Client: The target is carboxymuconolactone decarboxylase from Providencia: MNELRLAYSTLSPDAYKGLIDCKKALDKSGLTKELIELINLRVSQINGCAFCLDLHASSLRASGVSNKKIDTLAGWQVSHHFSDSERSALAWTESVVNIANSLAPDPLFNDLKHHFNDEQISDLTIAIGLMSAFNRIAIALRQ

The starting binder is: SPRRRLSDSELDEIERALRESGFSESSIRSILALLRGQPVSERNKHRSYVAIDQMGSSAEDAANARRIARIKALIRELLSQ

Predicted structure:
Amino acid sequence: MNELRLAYSTLSPDAYKGLIDCKKALDKSGLTKELIELINLRVSQINGCAFCLDLHASSLRASGVSNKKIDTLAGWQVSHHFSDSERSALAWTESVVNIANSLAPDPLFNDLKHHFNDEQISDLTIAIGLMSAFNRIAIALRQ
Amino acid sequence: SPRRRLSDSELDEIERALRESGFSESSIRSILALLRGQPVSERNKHRSYVAIDQMGSSAEDAANARRIARIKALIRELLSQ
């Protein structure tokens, strides 16, 4: 993969700006930046976006997240490095990325409500969708 | 008139700001190459633009956020040529 297919940020500037404005709104949300970046990295692992993996792993390391936590993120289900609220958000992330098969079932949603308020759950769900969109566009256009 | 070159000390300050903001080494290398006026592939120009958009607003330090915003404006200007 040595060549960019299309520079979508330049070719579709208004649509691209819409995605960036969404990202800016989430940066001001009640979710911590560490949680958002952890979710971004996990979504990127699931979708297989190498550029996004490099970007978000670097962001987490710079914010002080341990290398052990970052390196074991793909194995979060059996790792002790993640809090109960992080585990709830990660389970939701797995489900939402795989939405066509999972349909984001009630038990996962109800578990989220133990850890997050309605606005946070809404923002989390949008964050997962946004990162998936960035991953899909980046992969499809060979970014 | 020709675009003013950044000094070595200005480039060092920019590199530190990017690293403190959590940019990857590959992103830092590409951004600095652009700012130095070095040849950069179309893929790396695009990656630099996207990295600046996705990373720059996450800075916690207000002074660092202002530096990243300035770098973002410089990159956008360079890529509009």

Consultant: All structures and binding outcomes here are computed, not measured.

Client: Binder D53 hydrogen-bonds to target Y16 and rests against Y16 and I20. Does D53Q make the binder attach better?

Consultant: No, it is predicted to attach about as before. Glutamine still lies against both residues, while the hydrogen bond to Y16 passes to binder Q54. The parent sequence stays.

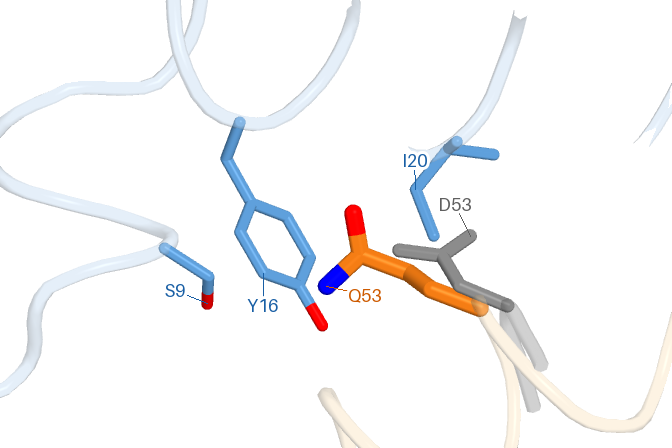
D53Q beside target S9, Y16 and I20, with the old side chain gray, the new one orange and target residues blue. Throughout, dashed lines are the polar contacts of just the one model drawn; the text goes by what most predictions agree on, which may be fewer bonds.

Client: My claim is that D53V, replacing that same aspartate, makes a better binder. Agree or disagree?

Consultant: Agree, it is predicted to bind better, and it becomes the parent sequence. Valine sits against target Y16 and I20, and binder Q54 again bonds to Y16. A compact nonpolar side chain probably suits this greasy patch better than a charged one.

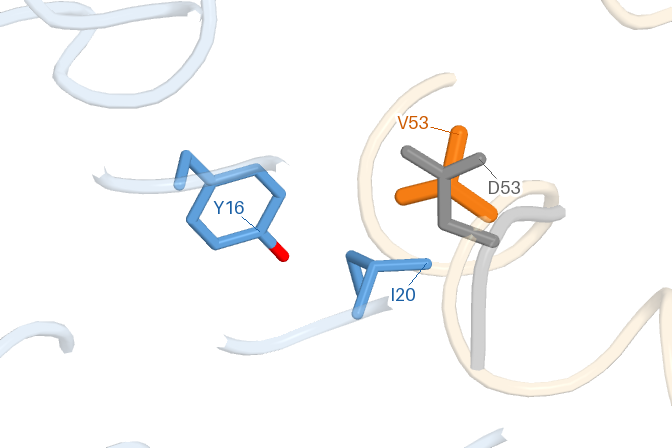
D53V with target Y16 and I20.

Client: Is F23L+H46F+M55L an upgrade? Binder F23 grazes target S58, and M55 touches target L55 and H56. Binder H46 nestles among target L4, A7, Y8 and S9, hydrogen-bonding to S9 and Q143.

Consultant: No, it's a predicted downgrade. Phenylalanine occupies the histidine's site but cannot make its hydrogen bonds, and the new leucine at 55 misses target H56. Either loss could contribute.

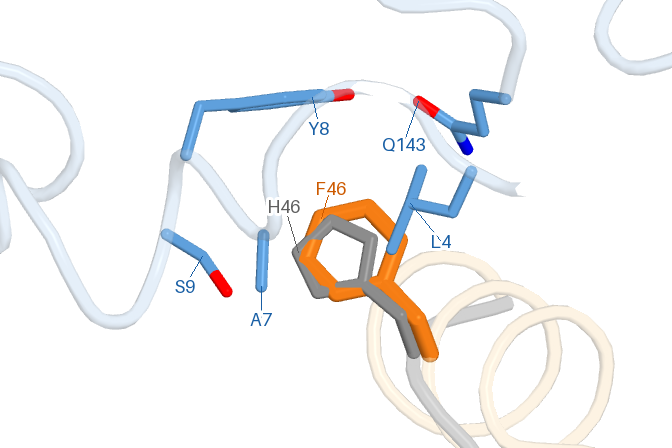
H46F with target L4, A7, Y8, S9 and Q143.

Client: Binder Y49 leans on target S9. Can I order Y49D without losing binding?

Consultant: No, predicted binding drops sharply, and no reliable complex emerges. Aspartate favors helices poorly and adds a charge at the interface edge, either of which might be responsible.

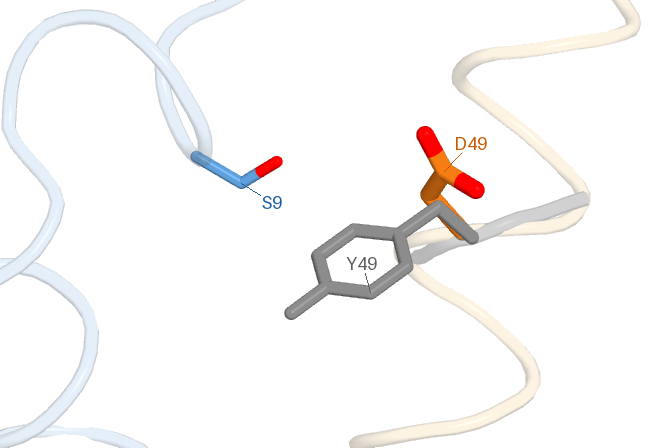
Y49D with target S9.

Client: Does Y49L+V50N+Q54M tend to improve or spoil binding? Besides Y49 on target S9, binder V50 touches target Y8 and F51. Binder Q54 hydrogen-bonds to target Y16, shares a backbone hydrogen bond with K23 and meets F134.

Consultant: It tends to spoil it in the predictions. Leucine only brushes target S9 and T10. Asparagine bonds to target Y8, S9 and Q143, while methionine adds packing but loses the Y16 bond. That loss, or a polar group beside target F51, may outweigh the gains.

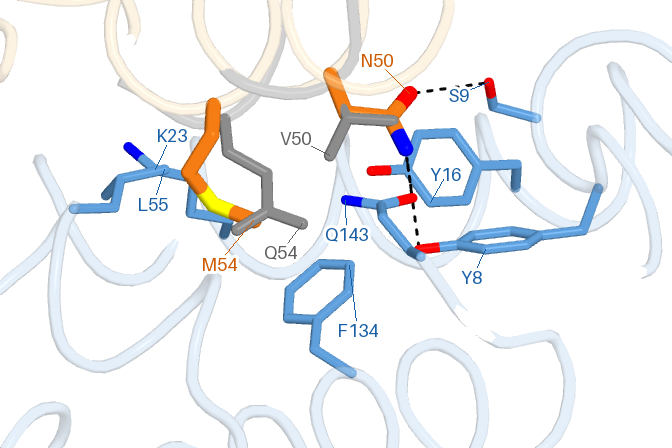
Q54M and V50N with target Y8, S9, Y16, K23, L55, F134 and Q143.

Client: Does the binder attach better after R19Q+A51V+M55L? Binder R19 skims target A62, A51 skims target F51 and L55, and M55 touches target L55 and H56.

Consultant: No, it is predicted to attach far less well. Valine presses against target F51 and L55, but position 19 loses touch and position 55 leaves H56. Hydrogen bonds from binder G22, S26 and R47 also vanish, so the extra bulk at 51 may shift the fit.

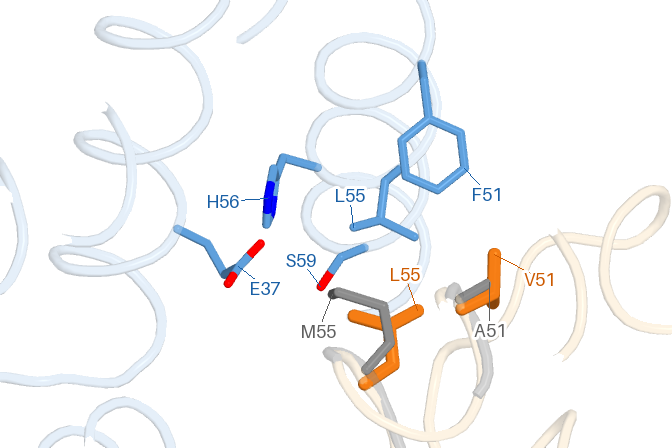
M55L and A51V with target E37, F51, L55, H56 and S59.

Client: Binder G22 bonds backbone to backbone with target S59. Binder R43 touches target L4 and bonds to the N2 and Q143 backbones, while R47 meets target F51 and bonds to the Q143 backbone. I claim G22S+R43N+R47E binds better.

Consultant: I disagree; predicted binding is far worse, with no dependable placement. Both arginines go, and glutamate probably faces the acidic target D54, though the loop substitution could matter too.

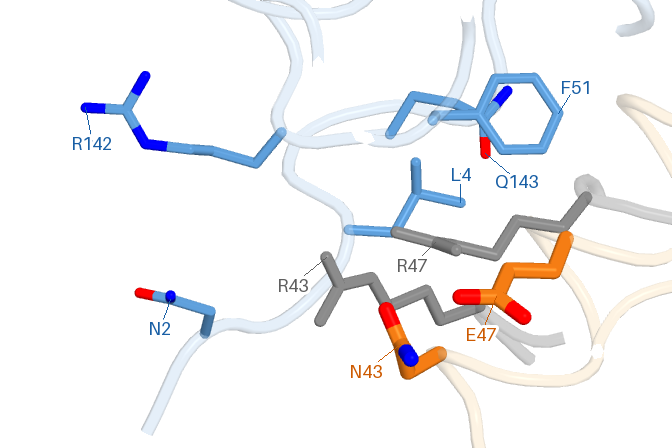
R43N and R47E, laid onto the parent sequence's pose, with target N2, L4, F51, R142 and Q143.

Client: Is Y49P, replacing the tyrosine against target S9, an upgrade?

Consultant: No, it's a large predicted downgrade, without a convincing bound structure. Proline lacks a backbone NH and probably distorts the binder's third helix, which carries most of the interface.

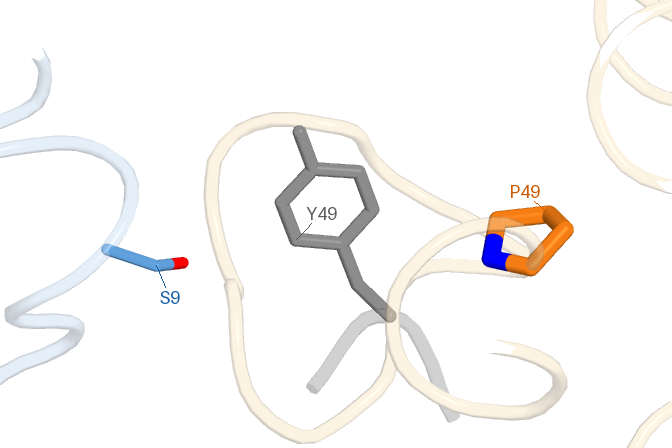
Y49P, laid onto the parent sequence's pose, with target S9.

Client: Can I safely order V53Q+S58Q+A73D? Binder V53 lies on target Y16 and I20, binder S58 grazes target K23 and D27, and A73 has no lasting contact.

Consultant: Yes, binding is expected to improve, and this becomes the parent sequence. Binder Q53 keeps the packing and bonds to target S9. Binder Q58 hydrogen-bonds to target E37 and S59, with a backbone bond to K33, while D73 stays clear. The longer reach at 58 plausibly helps, but this variant doesn't isolate it.

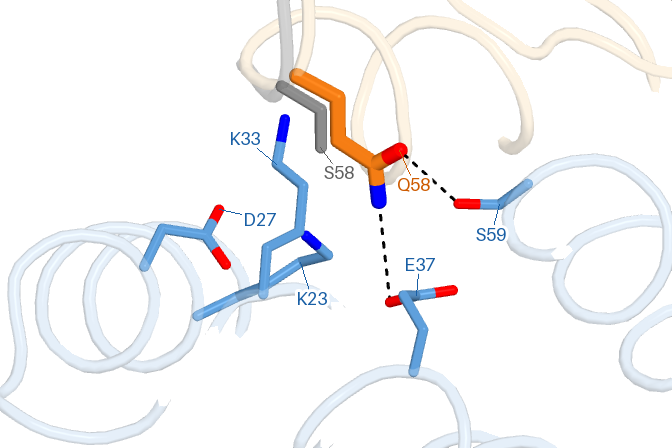
S58Q with target K23, D27, K33, E37 and S59.

Client: Does F23M+V50A+A51E improve or spoil binding? Binder F23 brushes target S58, V50 touches target Y8 and F51, and A51 brushes target F51 and L55.

Consultant: It is predicted to spoil it badly, leaving no trustworthy complex. Shrinking position 50 and charging position 51 probably both clash with the needs of the hydrophobic surface around target F51.

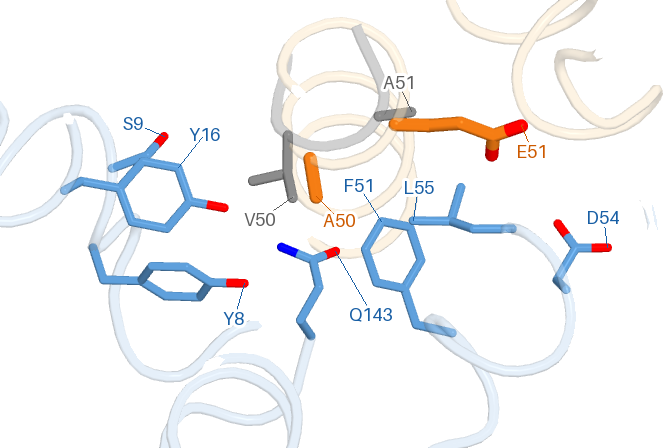
V50A and A51E, laid onto the parent sequence's pose, with target Y8, S9, Y16, F51, D54, L55 and Q143.

Client: Binder I52 makes no steady contact with the target. Does I52V improve attachment?

Consultant: No, predicted attachment is about the same, so the parent sequence stays. Valine also sits away from the target, probably explaining the tolerance. Binder Q58 merely trades target E37 for K23.

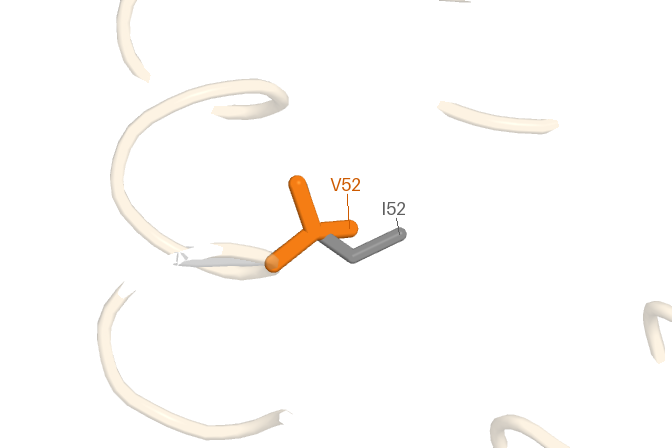
I52V, with no target residue close enough to draw.

Client: Binder S48 and A59 have no regular target contact, and Y49 now rests on target T10. I claim S48A+Y49L+A59V binds better. Agree?

Consultant: Agree, predicted binding is better, and this is the new parent sequence. Leucine only skims target S9 and T10, and the other substitutions stay clear. Elsewhere, binder R43 regains the target N2 backbone, S57 meets target K24, and Q58 switches from target E37 to K23, while Q53 loses its S9 bond. Contacts don't clearly explain the gain; alanine and leucine may steady the helix.

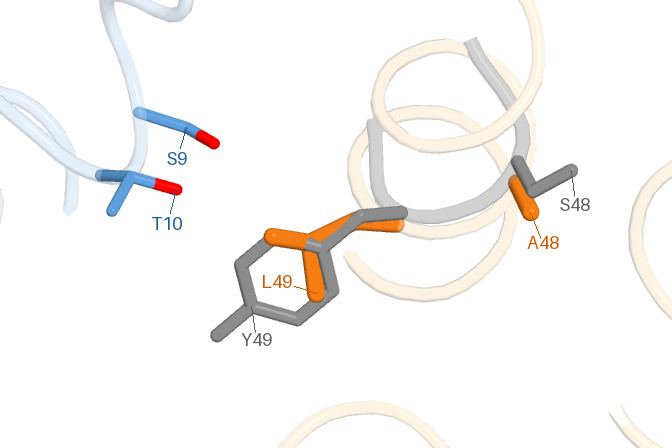
Y49L and S48A with target S9 and T10.

Client: Is Q54M+Q58S+A65V an upgrade? Binder Q54 engages target Y16, K23 and F134. Binder Q58 bonds to target K23 and S59 and touches K33, while A65 makes no steady contact.

Consultant: No, it's a steep predicted downgrade. Methionine again loses the Y16 bond. Serine bonds to target K23 and D27 but misses S59 and K33, and V65 stays clear. Binder R47 also loses its salt bridge to target D54. The glutamines probably matter, though their shares are unresolved.

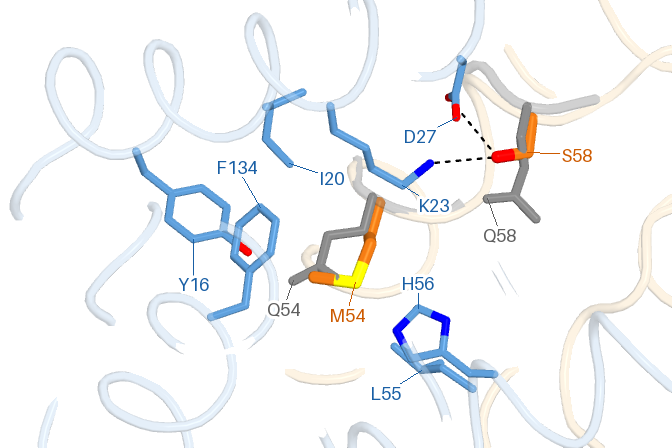
Q54M and Q58S with target Y16, I20, K23, D27, L55, H56 and F134.

Client: Can I order R43D+L49I+V50H without losing binding? Binder R43 bonds to the target N2 backbone, L49 brushes target S9 and T10, and V50 now touches target Y16 and F51.

Consultant: No, binding is expected to fall heavily, and the binder finds no credible position. Histidine may be too large and polar between those aromatic rings, but the charge reversal at 43 or the isoleucine could also contribute.

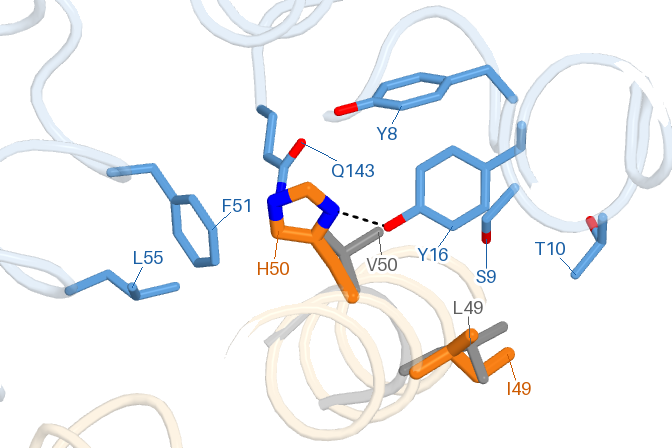
V50H and L49I, laid onto the parent sequence's pose, with target Y8, S9, T10, Y16, F51, L55 and Q143.

Client: Does G22P+E42R+Q54Y help or spoil binding? Binder G22 holds the target S59 backbone, E42 grazes target L4, and Q54 engages target Y16, K23 and F134.

Consultant: It tends to spoil predicted binding. Arginine bonds to the target L4 backbone, and tyrosine reaches target I20, L55, H56, M131 and N40. However, proline cannot donate the S59 hydrogen bond, and the Y16 bond and binder R47's salt bridge disappear. The added contacts apparently don't compensate.

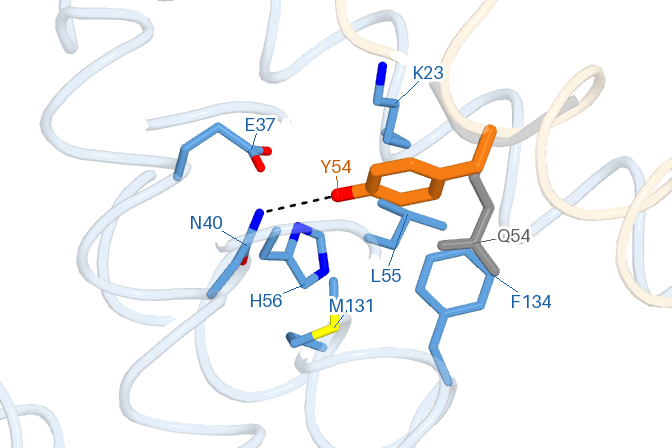
Q54Y with target K23, E37, N40, L55, H56, M131 and F134.

Client: Binder R47 lies against target F51 and forms a salt bridge with target D54. Does the binder attach better after R47Q?

Consultant: No, it is predicted to attach less well. Glutamine keeps the F51 contact but loses the salt bridge, and new hydrogen bonds elsewhere don't make up for it. The positive charge probably matters here.

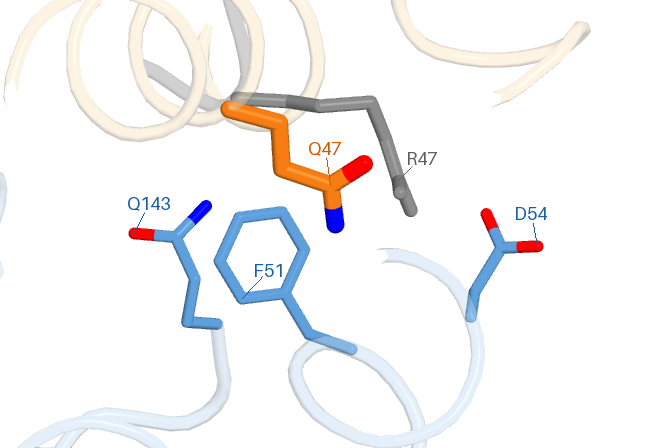
R47Q with target F51, D54 and Q143.

Client: Binder S24 touches and hydrogen-bonds to target D54. I claim S24R binds better.

Consultant: I disagree; it is predicted to bind much worse. The new arginine forms a salt bridge with target D54, but binder R47 loses its own, and binder M55 leaves target H56. The arginines may compete for the aspartate where a small serine fits alongside R47.

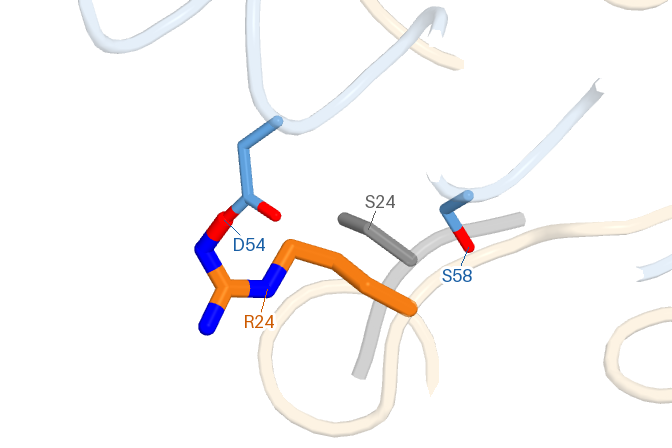
S24R with target D54 and S58.

Client: Is G22S+F23W+E60Y an upgrade? Binder G22 bonds to the target S59 backbone, F23 skims target S58, and E60 skims target K33.

Consultant: No, it's a major predicted downgrade, with no reliable docking. Replacing glycine and enlarging its neighbor may distort the loop, though E60Y cannot be excluded.

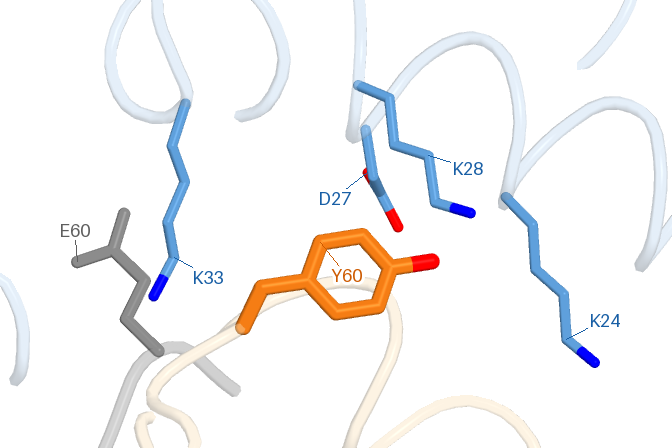
E60Y, laid onto the parent sequence's pose, with target K24, D27, K28 and K33.

Client: Can I order G22W, changing only that glycine bonded to target S59, without losing binding?

Consultant: No, predicted binding drops greatly. Tryptophan spreads over target K33, E37, S59 and S63, but the backbone bond is gone and binder S24 loses target D54. Every variant replacing this glycine fares worse, suggesting the loop needs its small size or backbone freedom.

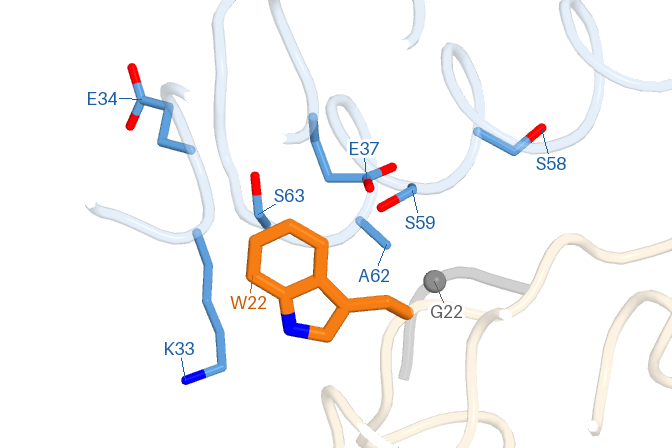
G22W with target K33, E34, E37, S58, S59, A62 and S63.

Client: Which design is best overall, and what does this target want?

Consultant: The best carries S48A+Y49L+D53Q+S58Q+A59V+A73D and is predicted to bind far better than the start: SPRRRLSDSELDEIERALRESGFSESSIRSILALLRGQPVSERNKHRALVAIQQMGSQVEDAANARRIARIKDLIRELLSQ

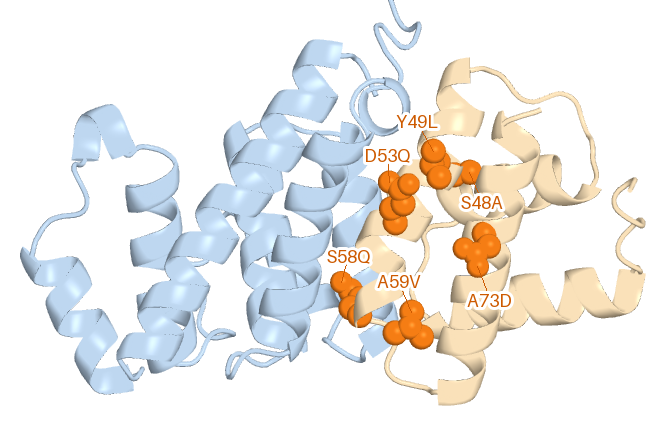
The final complex, with the target pale blue, the binder pale orange and side chains that differ from the start as orange spheres.

Consultant: The predictions favor a binder loop with glycine at 22, bonded to target S59, and a small serine at 24, sharing target D54 with a positive R47. Along the binder's third helix, they favor a compact hydrophobic V50 against target Y16 and F51, and an uncharged residue at 53 by target I20. Valine helps there on its own, while glutamine succeeds only alongside other substitutions.

With less certainty, since these positions change only in groups, they favor keeping binder R43 at target N2, H46 bonded to target S9 and Q143, a small A51, and M55 against target L55 and H56. The same holds for binder Q54 reaching target Y16 and Q58 reaching target K23 and S59.

They disfavor aspartate or proline at binder 49, loss of charge at 47, and bulk at 22 or 24. New contacts that displace the existing hydrogen bonds or salt bridge generally bring weaker predicted binding.